# Changing a minibinder against the Brevibacterium head-to-tail stopper

Target, the Brevibacterium head-to-tail stopper: MADELELFWVHKTTVRTYEGSGPFGETYAAPVDVPCFIDSTRKLVRDQTGREVVAEATIQGPVTHAAKFTPESLATINGAERTVLTVATHYSGSLGLPDHFEVTTT

Starting binder: LDARNMRDGDIITLDGRRYRVIERIVEKKGRPYRMLWARPIDANGRDDIDAYKNPTLPLAIYPLQ

Here is the predicted structure of the unmutated complex.
Amino acid sequence: MADELELFWVHKTTVRTYEGSGPFGETYAAPVDVPCFIDSTRKLVRDQTGREVVAEATIQGPVTHAAKFTPESLATINGAERTVLTVATHYSGSLGLPDHFEVTTT
Amino acid sequence: LDARNMRDGDIITLDGRRYRVIERIVEKKGRPYRMLWARPIDANGRDDIDAYKNPTLPLAIYPLQ
């Protein structure tokens, strides 16, 4: 069975999942490469605190990697680390398409 | 859903929700494709600011002629 969503993942990001903050700074997991689609079109989004912020990019990818993109995680786009602002998961159910994640970044 | 004739900027309705069609030209393994997404919009045609609840939908991908 062909997975037509696999054709959508034409880019790659490297994510370092946020693990916490302490008196000696922020802690991140080891970097992991994730197949994805990156769209650098700016858009206004509401972050986890309810504030409106401008996202500089959106990353879409297979749902199996969604848990890596918690808010404050770092995702590399064009060689630069960007902070994850929002994360969402879409489950398409009976449509036969694979589920996907969507994250927004600075 | 037959998205072949959709164009960038078209307004469509899916399951009672309005979207703007986003078209991107991408390359995979040296071949160009036309990729289509549906970005959720509000009643005024602006991006839905709560997109974390209503993510952008993949619609279709077609090889370019």

All structures and effects on binding here are a model's predictions, presumably reasonable but not measured.

## Lys28→Val, Thr56→Asp, Ala60→Val

The starting binder is our first template. Its Lys28 hydrogen-bonds to the target backbone, loop residue Thr56 bonds to target Glu102, and Ala60 grazes target Phe8. What do two valines and an acid do?

Prediction: Affinity increases greatly, and this variant becomes the template. Val28 loses the hydrogen bonds but still touches target Val10. Asp56 forms a salt bridge with target Lys43, which may outweigh repulsion from Glu102, though no change is tested alone.

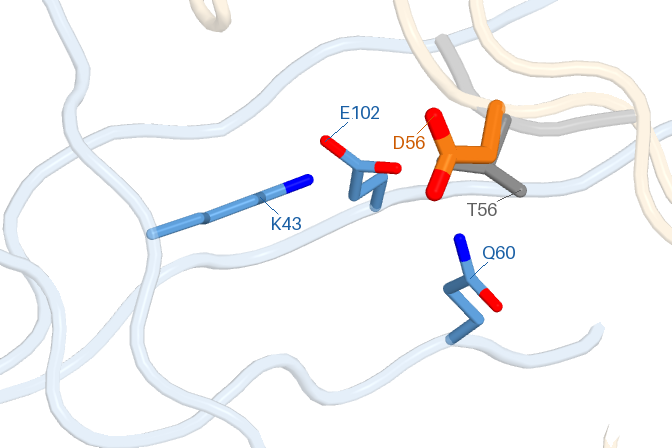
Thr56→Asp, old side chain gray and new orange, with target Lys43, Gln60 and Glu102 in blue. Dashes in these pictures mark polar contacts in a single prediction; a bond that most other predictions lack is treated as absent in the text.

## Tyr52→Phe, Val60→Ser, Ile61→Lys

Binder Tyr52 rests against target Asp47 and Gln48, Val60 grazes target Phe8, and Ile61 covers target Leu7 and Phe8. Can the tyrosine lose its hydroxyl while the other two turn polar?

Prediction: Affinity decreases sharply. Phe52 keeps its contacts, but Lys61 leaves Phe8. Despite a new backbone hydrogen bond, a charge probably suits this hydrophobic patch poorly.

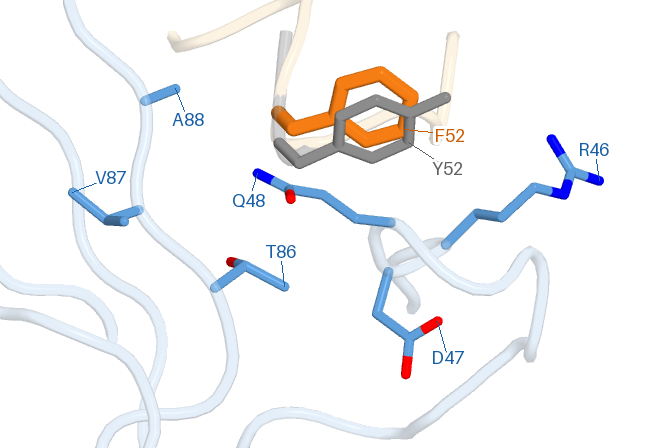
Tyr52→Phe beside target Asp47 and Gln48.

## Met35→His, Asp50→Thr, Lys53→Arg

Binder Met35 lies on target Phe8 and Phe37, Asp50 pairs with target Arg46, and Lys53 brushes target Ala88. How do these replacements fare?

Prediction: There is a large decrease in affinity. His35 still meets both rings, while Thr50 and Arg53 make no lasting contact. The lost salt bridge and histidine's polarity may both contribute.

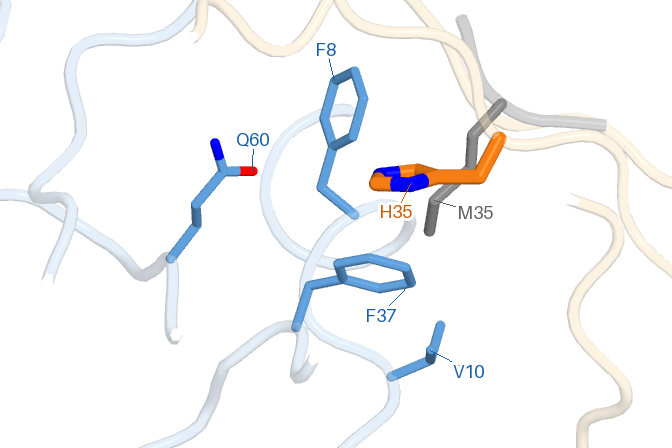
Met35→His with target Phe8 and Phe37.

## Asp15→Ile, Ala43→Glu

In the binder's loops, Asp15 touches target Leu95 and Ala43 has no stable partner. What if one loses a charge and the other gains one?

Prediction: Affinity decreases greatly. Ile15 still touches Leu95, although binder Leu14 no longer does. The contacts do not clearly explain so large a loss.

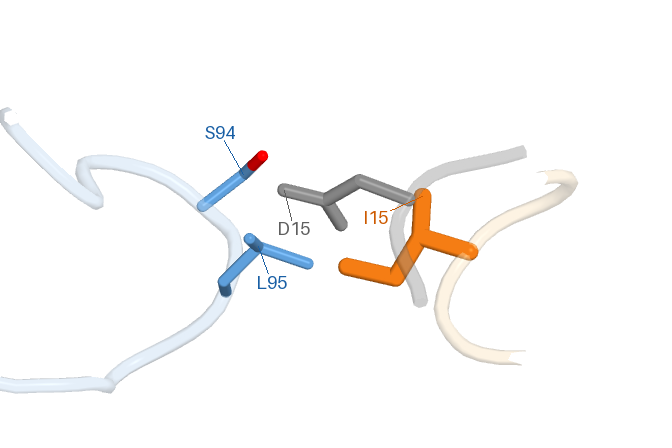
Asp15→Ile near target Ser94 and Leu95.

## Ile41→Leu, Asp56→Thr

Binder Ile41 makes no consistent target contact, while Asp56 pairs with target Lys43. What happens with leucine at 41 and threonine back at 56?

Prediction: Affinity decreases. Thr56 keeps backbone hydrogen bonds to target His100 and Glu102 but gives up the salt bridge, a plausible cause.

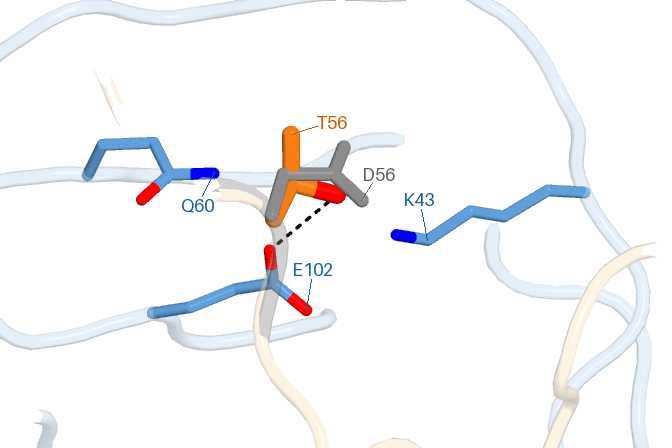
Asp56→Thr with target Lys43 and Glu102.

## Trp37→Leu, Pro58→Leu, Ile61→Val

All three binder strand residues touch target Phe8, and Trp37 also meets target Phe37 and Gln60. Can other hydrophobic shapes serve?

Prediction: Affinity decreases steeply. Leu58 and Val61 stay on Phe8, but Leu37 only skims target Asp39 and Gln60. Altered packing or the loss of proline's rigidity may be responsible.

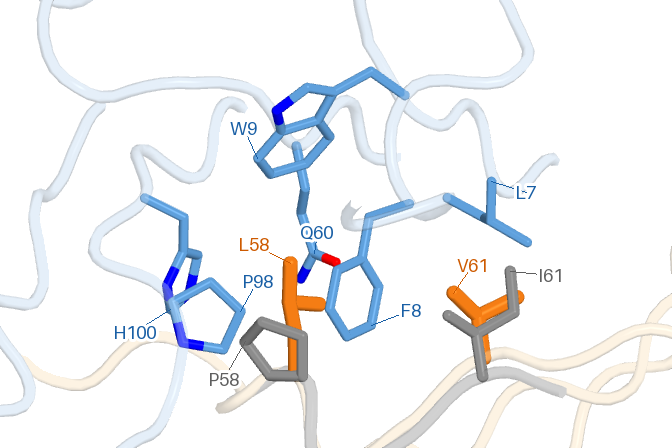
Pro58→Leu and Ile61→Val around target Leu7, Phe8 and His100.

## Arg24→Lys, Arg39→Glu

Binder Arg24 forms a salt bridge with target Asp39, while binder Arg39 sits near the similarly charged target Lys43. What comes of keeping the first charge and reversing the second?

Prediction: A large decrease in affinity follows, and the binder cannot be placed reliably. Simple charge matching would suggest otherwise, and no trustworthy contacts are available to explain it.

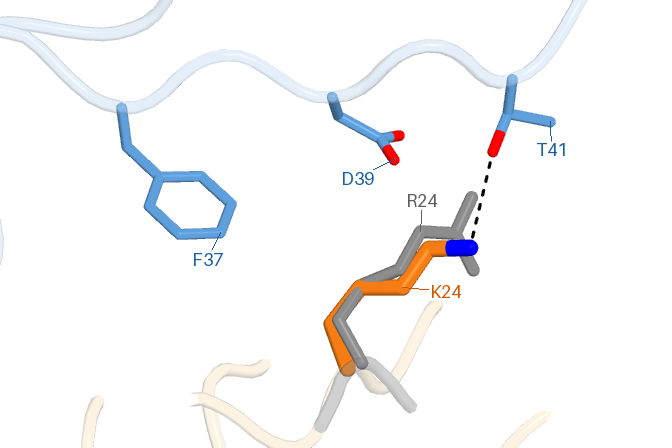
Arg24→Lys with target Phe37, Asp39 and Thr41.

## Arg39→Ala, Leu59→Val

Binder Arg39 neighbors target Lys43, and Leu59 leans on target Leu97. What does trimming both do?

Prediction: Affinity decreases greatly, leaving the binding arrangement uncertain. Either side chain might help seat the binder.

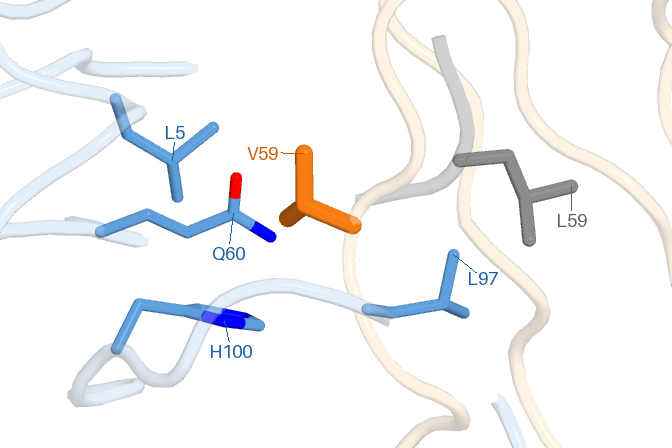
Leu59→Val near target Leu97 and His100.

## Trp37→Gln, Ile41→Leu

Binder Trp37 spans target Phe8, Phe37 and Gln60, while Ile41, on the same strand, has no regular partner. How does a smaller, polar residue at 37 fare alongside leucine at 41?

Prediction: Affinity increases, and both changes join the template. Gln37 only brushes target Asp39 and Gln60, and Leu41 stays unengaged. However, binder Asp56 gains a backbone hydrogen bond to Gln60, and binder Pro58 now packs against it. Glutamine may leave room for this while suiting the polar surroundings, though its effect is not isolated.

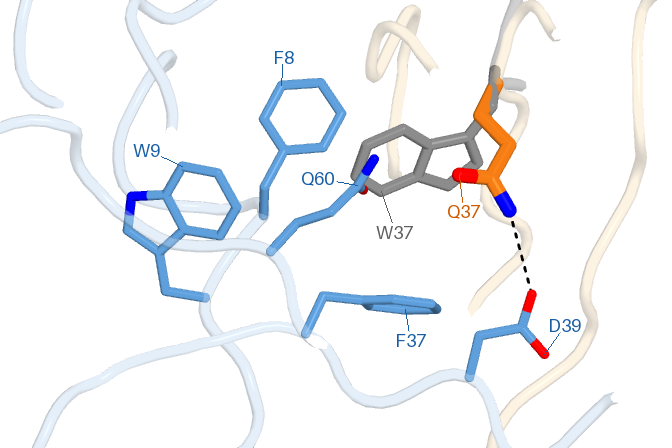
Trp37→Gln among target Phe8, Phe37, Asp39 and Gln60.

## Gln37→Leu, Pro58→Glu

Binder Gln37 skims the target, whereas Pro58 nestles among target Phe8, Gln60, Pro98 and His100. What if the first turns hydrophobic and the second acidic?

Prediction: Affinity decreases. Glu58 keeps those neighbors and hydrogen-bonds to His100, while Leu37 makes little contact. Burying a charge or placing leucine beside polar groups may cost more than the bond returns.

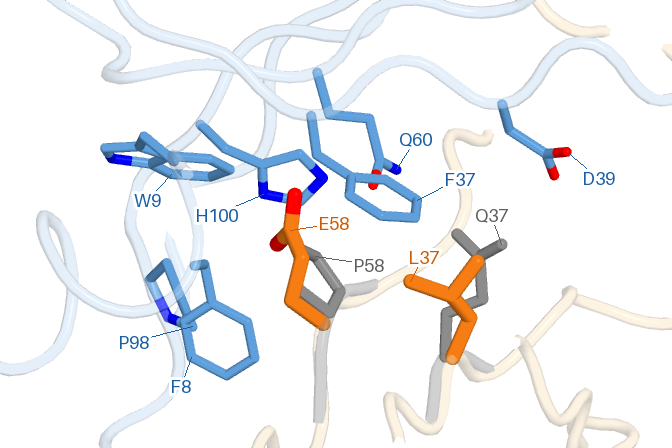
Pro58→Glu and Gln37→Leu with target Phe8, Gln60 and His100.

## Arg24→Lys, Val26→Ile, Val60→Gly

Binder Arg24 contacts target Asp39 and Thr41, Val26 meets target His11 and Phe37, and Val60 grazes target Phe8. How do two conservative swaps and a glycine perform?

Prediction: The result is decreased affinity. Lys24 retains the salt bridge but loses Thr41, and Ile26 loses His11. Glycine may also loosen its strand.

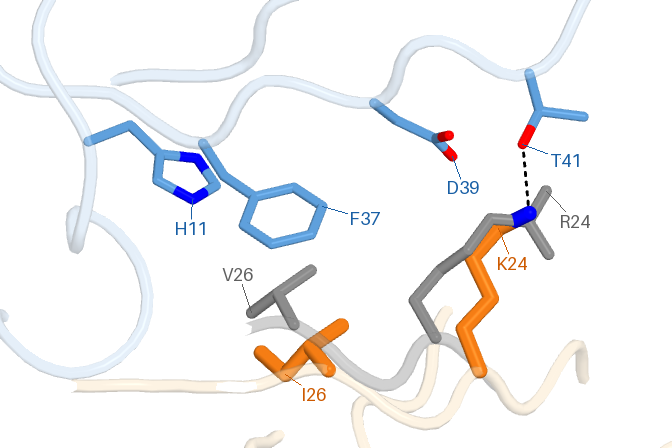
Arg24→Lys and Val26→Ile with target His11, Phe37, Asp39 and Thr41.

## Arg39→Trp, Asp50→Ser, Lys53→Trp

These binder residues lie by target Lys43, Arg46 and Ala88, respectively. Can neutral side chains replace all three charges?

Prediction: Affinity decreases sharply, and no dependable complex emerges. Losing the Arg46 salt bridge and adding two bulky rings are both possible causes.

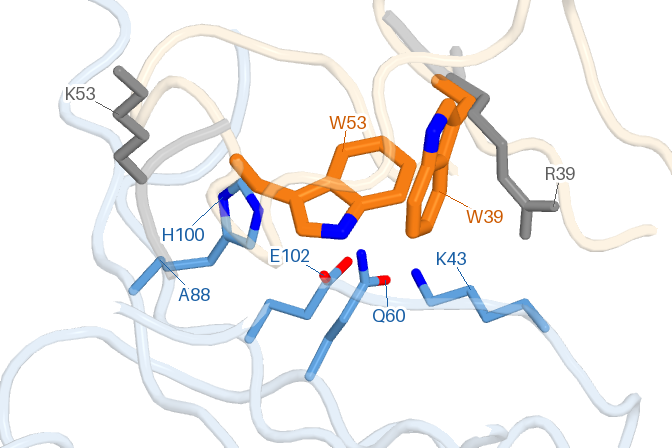
Lys53→Trp and Arg39→Trp, overlaid on the template's pose, near target Lys43 and Ala88.

## Ile49→Asp, Asp50→Pro, Val60→Ala

Binder Ile49 packs along target Leu44, Val45, Arg46 and Glu52 and bonds to the Arg46 backbone. Asp50 pairs with that arginine, and Val60 brushes target Phe8. What does reworking this loop and shortening 60 bring?

Prediction: Affinity decreases greatly, with the binder's position unresolved. The loop probably loses both its hydrophobic anchor and its salt bridge.

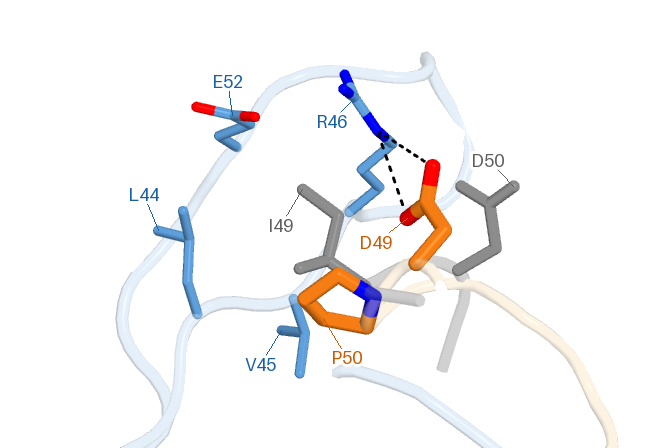
Ile49→Asp and Asp50→Pro beside target Leu44, Val45, Arg46 and Glu52.

## Met35→Leu, Arg39→Glu, Lys53→Tyr

Binder Met35 covers target Phe8 and Phe37, Arg39 is near target Lys43, and Lys53 skims target Ala88. How does reversing the charge at 39 work in this company?

Prediction: Affinity shows a large decrease, without a reliable binding geometry. Arg39→Glu is a recurring suspect, but it never appears alone.

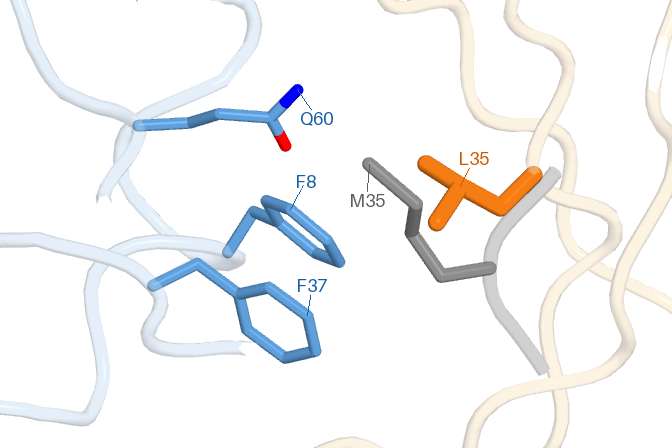
Met35→Leu with target Phe8 and Phe37.

## Val26→Phe, Tyr52→Met, Ile61→Val

Binder Val26 and Ile61 share target Phe37, while Tyr52 lies against target Asp47, Gln48 and Thr86. What happens when all three change size?

Prediction: Affinity decreases steeply, and the model cannot settle on a placement. Crowding at 26 or reduced packing at 52 and 61 could be responsible.

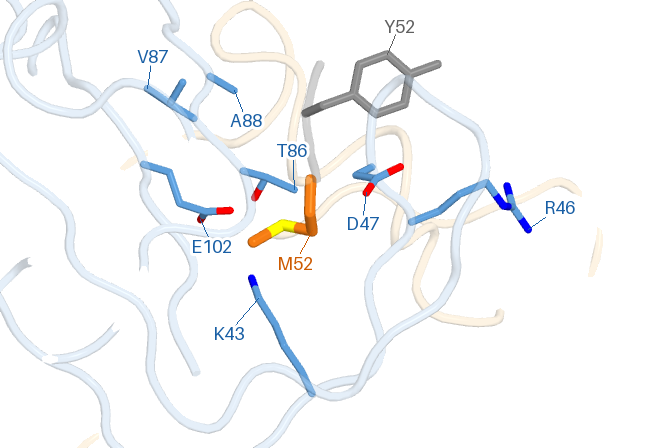
Tyr52→Met, overlaid on the template's pose, near target Asp47 and Thr86.

## Leu1→Arg, Val28→Asn

Binder Leu1 touches target Leu97, and Val28 touches target Val10. Can these positions be polar?

Prediction: Affinity decreases greatly. Arg1 loses its contact, Asn28 stays beside Val10, and binder Asp56 loses its salt bridge. Polar groups probably match these hydrophobic partners poorly.

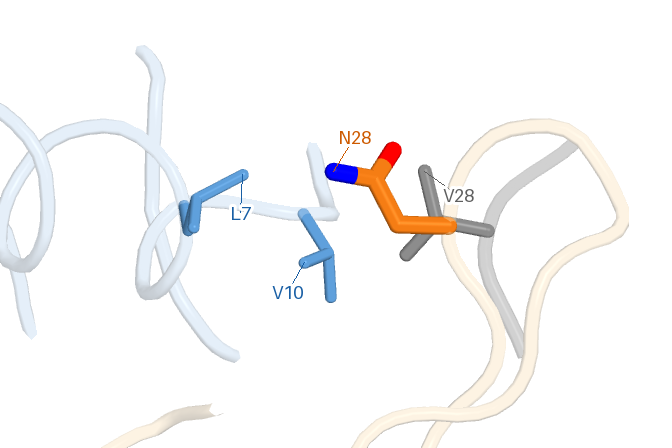
Val28→Asn near target Leu7 and Val10, with the template overlaid on the variant's pose.

## Arg39→Leu, Asp50→Tyr

Binder Arg39 sits by target Lys43, and Asp50 pairs with target Arg46. What if both become more hydrophobic?

Prediction: A sharp decrease in affinity comes with an uncertain complex. Tyrosine cannot replace the salt bridge, which may explain part of the loss.

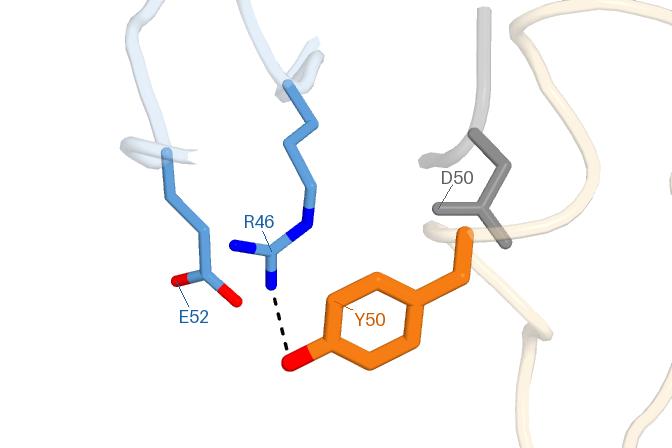
Asp50→Tyr beside target Arg46 and Glu52.

## What this target wants

The best design carries Lys28→Val, Trp37→Gln, Ile41→Leu, Thr56→Asp and Ala60→Val, and its predicted affinity is far above that of the starting binder.

Final binder: LDARNMRDGDIITLDGRRYRVIERIVEVKGRPYRMLQARPLDANGRDDIDAYKNPDLPLVIYPLQ

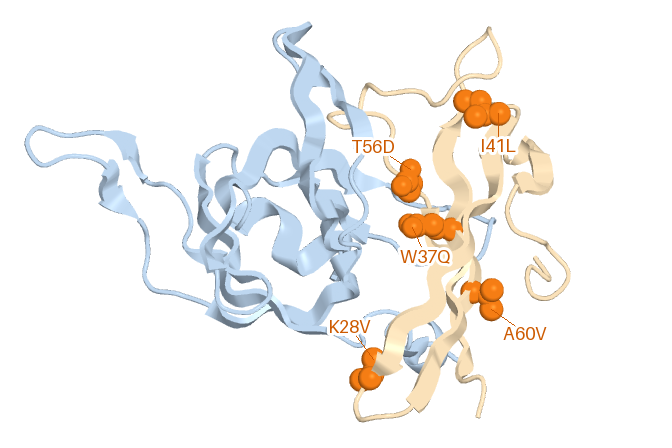
The final complex, with the target pale blue, the binder pale orange and changed side chains as orange spheres.

The predictions favor hydrophobic cover for target Leu7, Phe8, Val10 and Phe37, supplied by binder Val26, Val28, Met35, Pro58 and Ile61, with binder leucines against target Leu95 and Leu97. In the binder's loop, they favor hydrophobic Ile49 and acids at 50 and 56, facing target Arg46 and Lys43. Binder Arg24 complements target Asp39, and polar Gln37 appears to suit the area by target Gln60.

They disfavor polar replacements at the hydrophobic contacts and removal of either loop acid. Every variant replacing binder Arg39 also fares much worse, despite its positively charged neighbor. Because the changes come in groups, these preferences for individual positions remain inferences.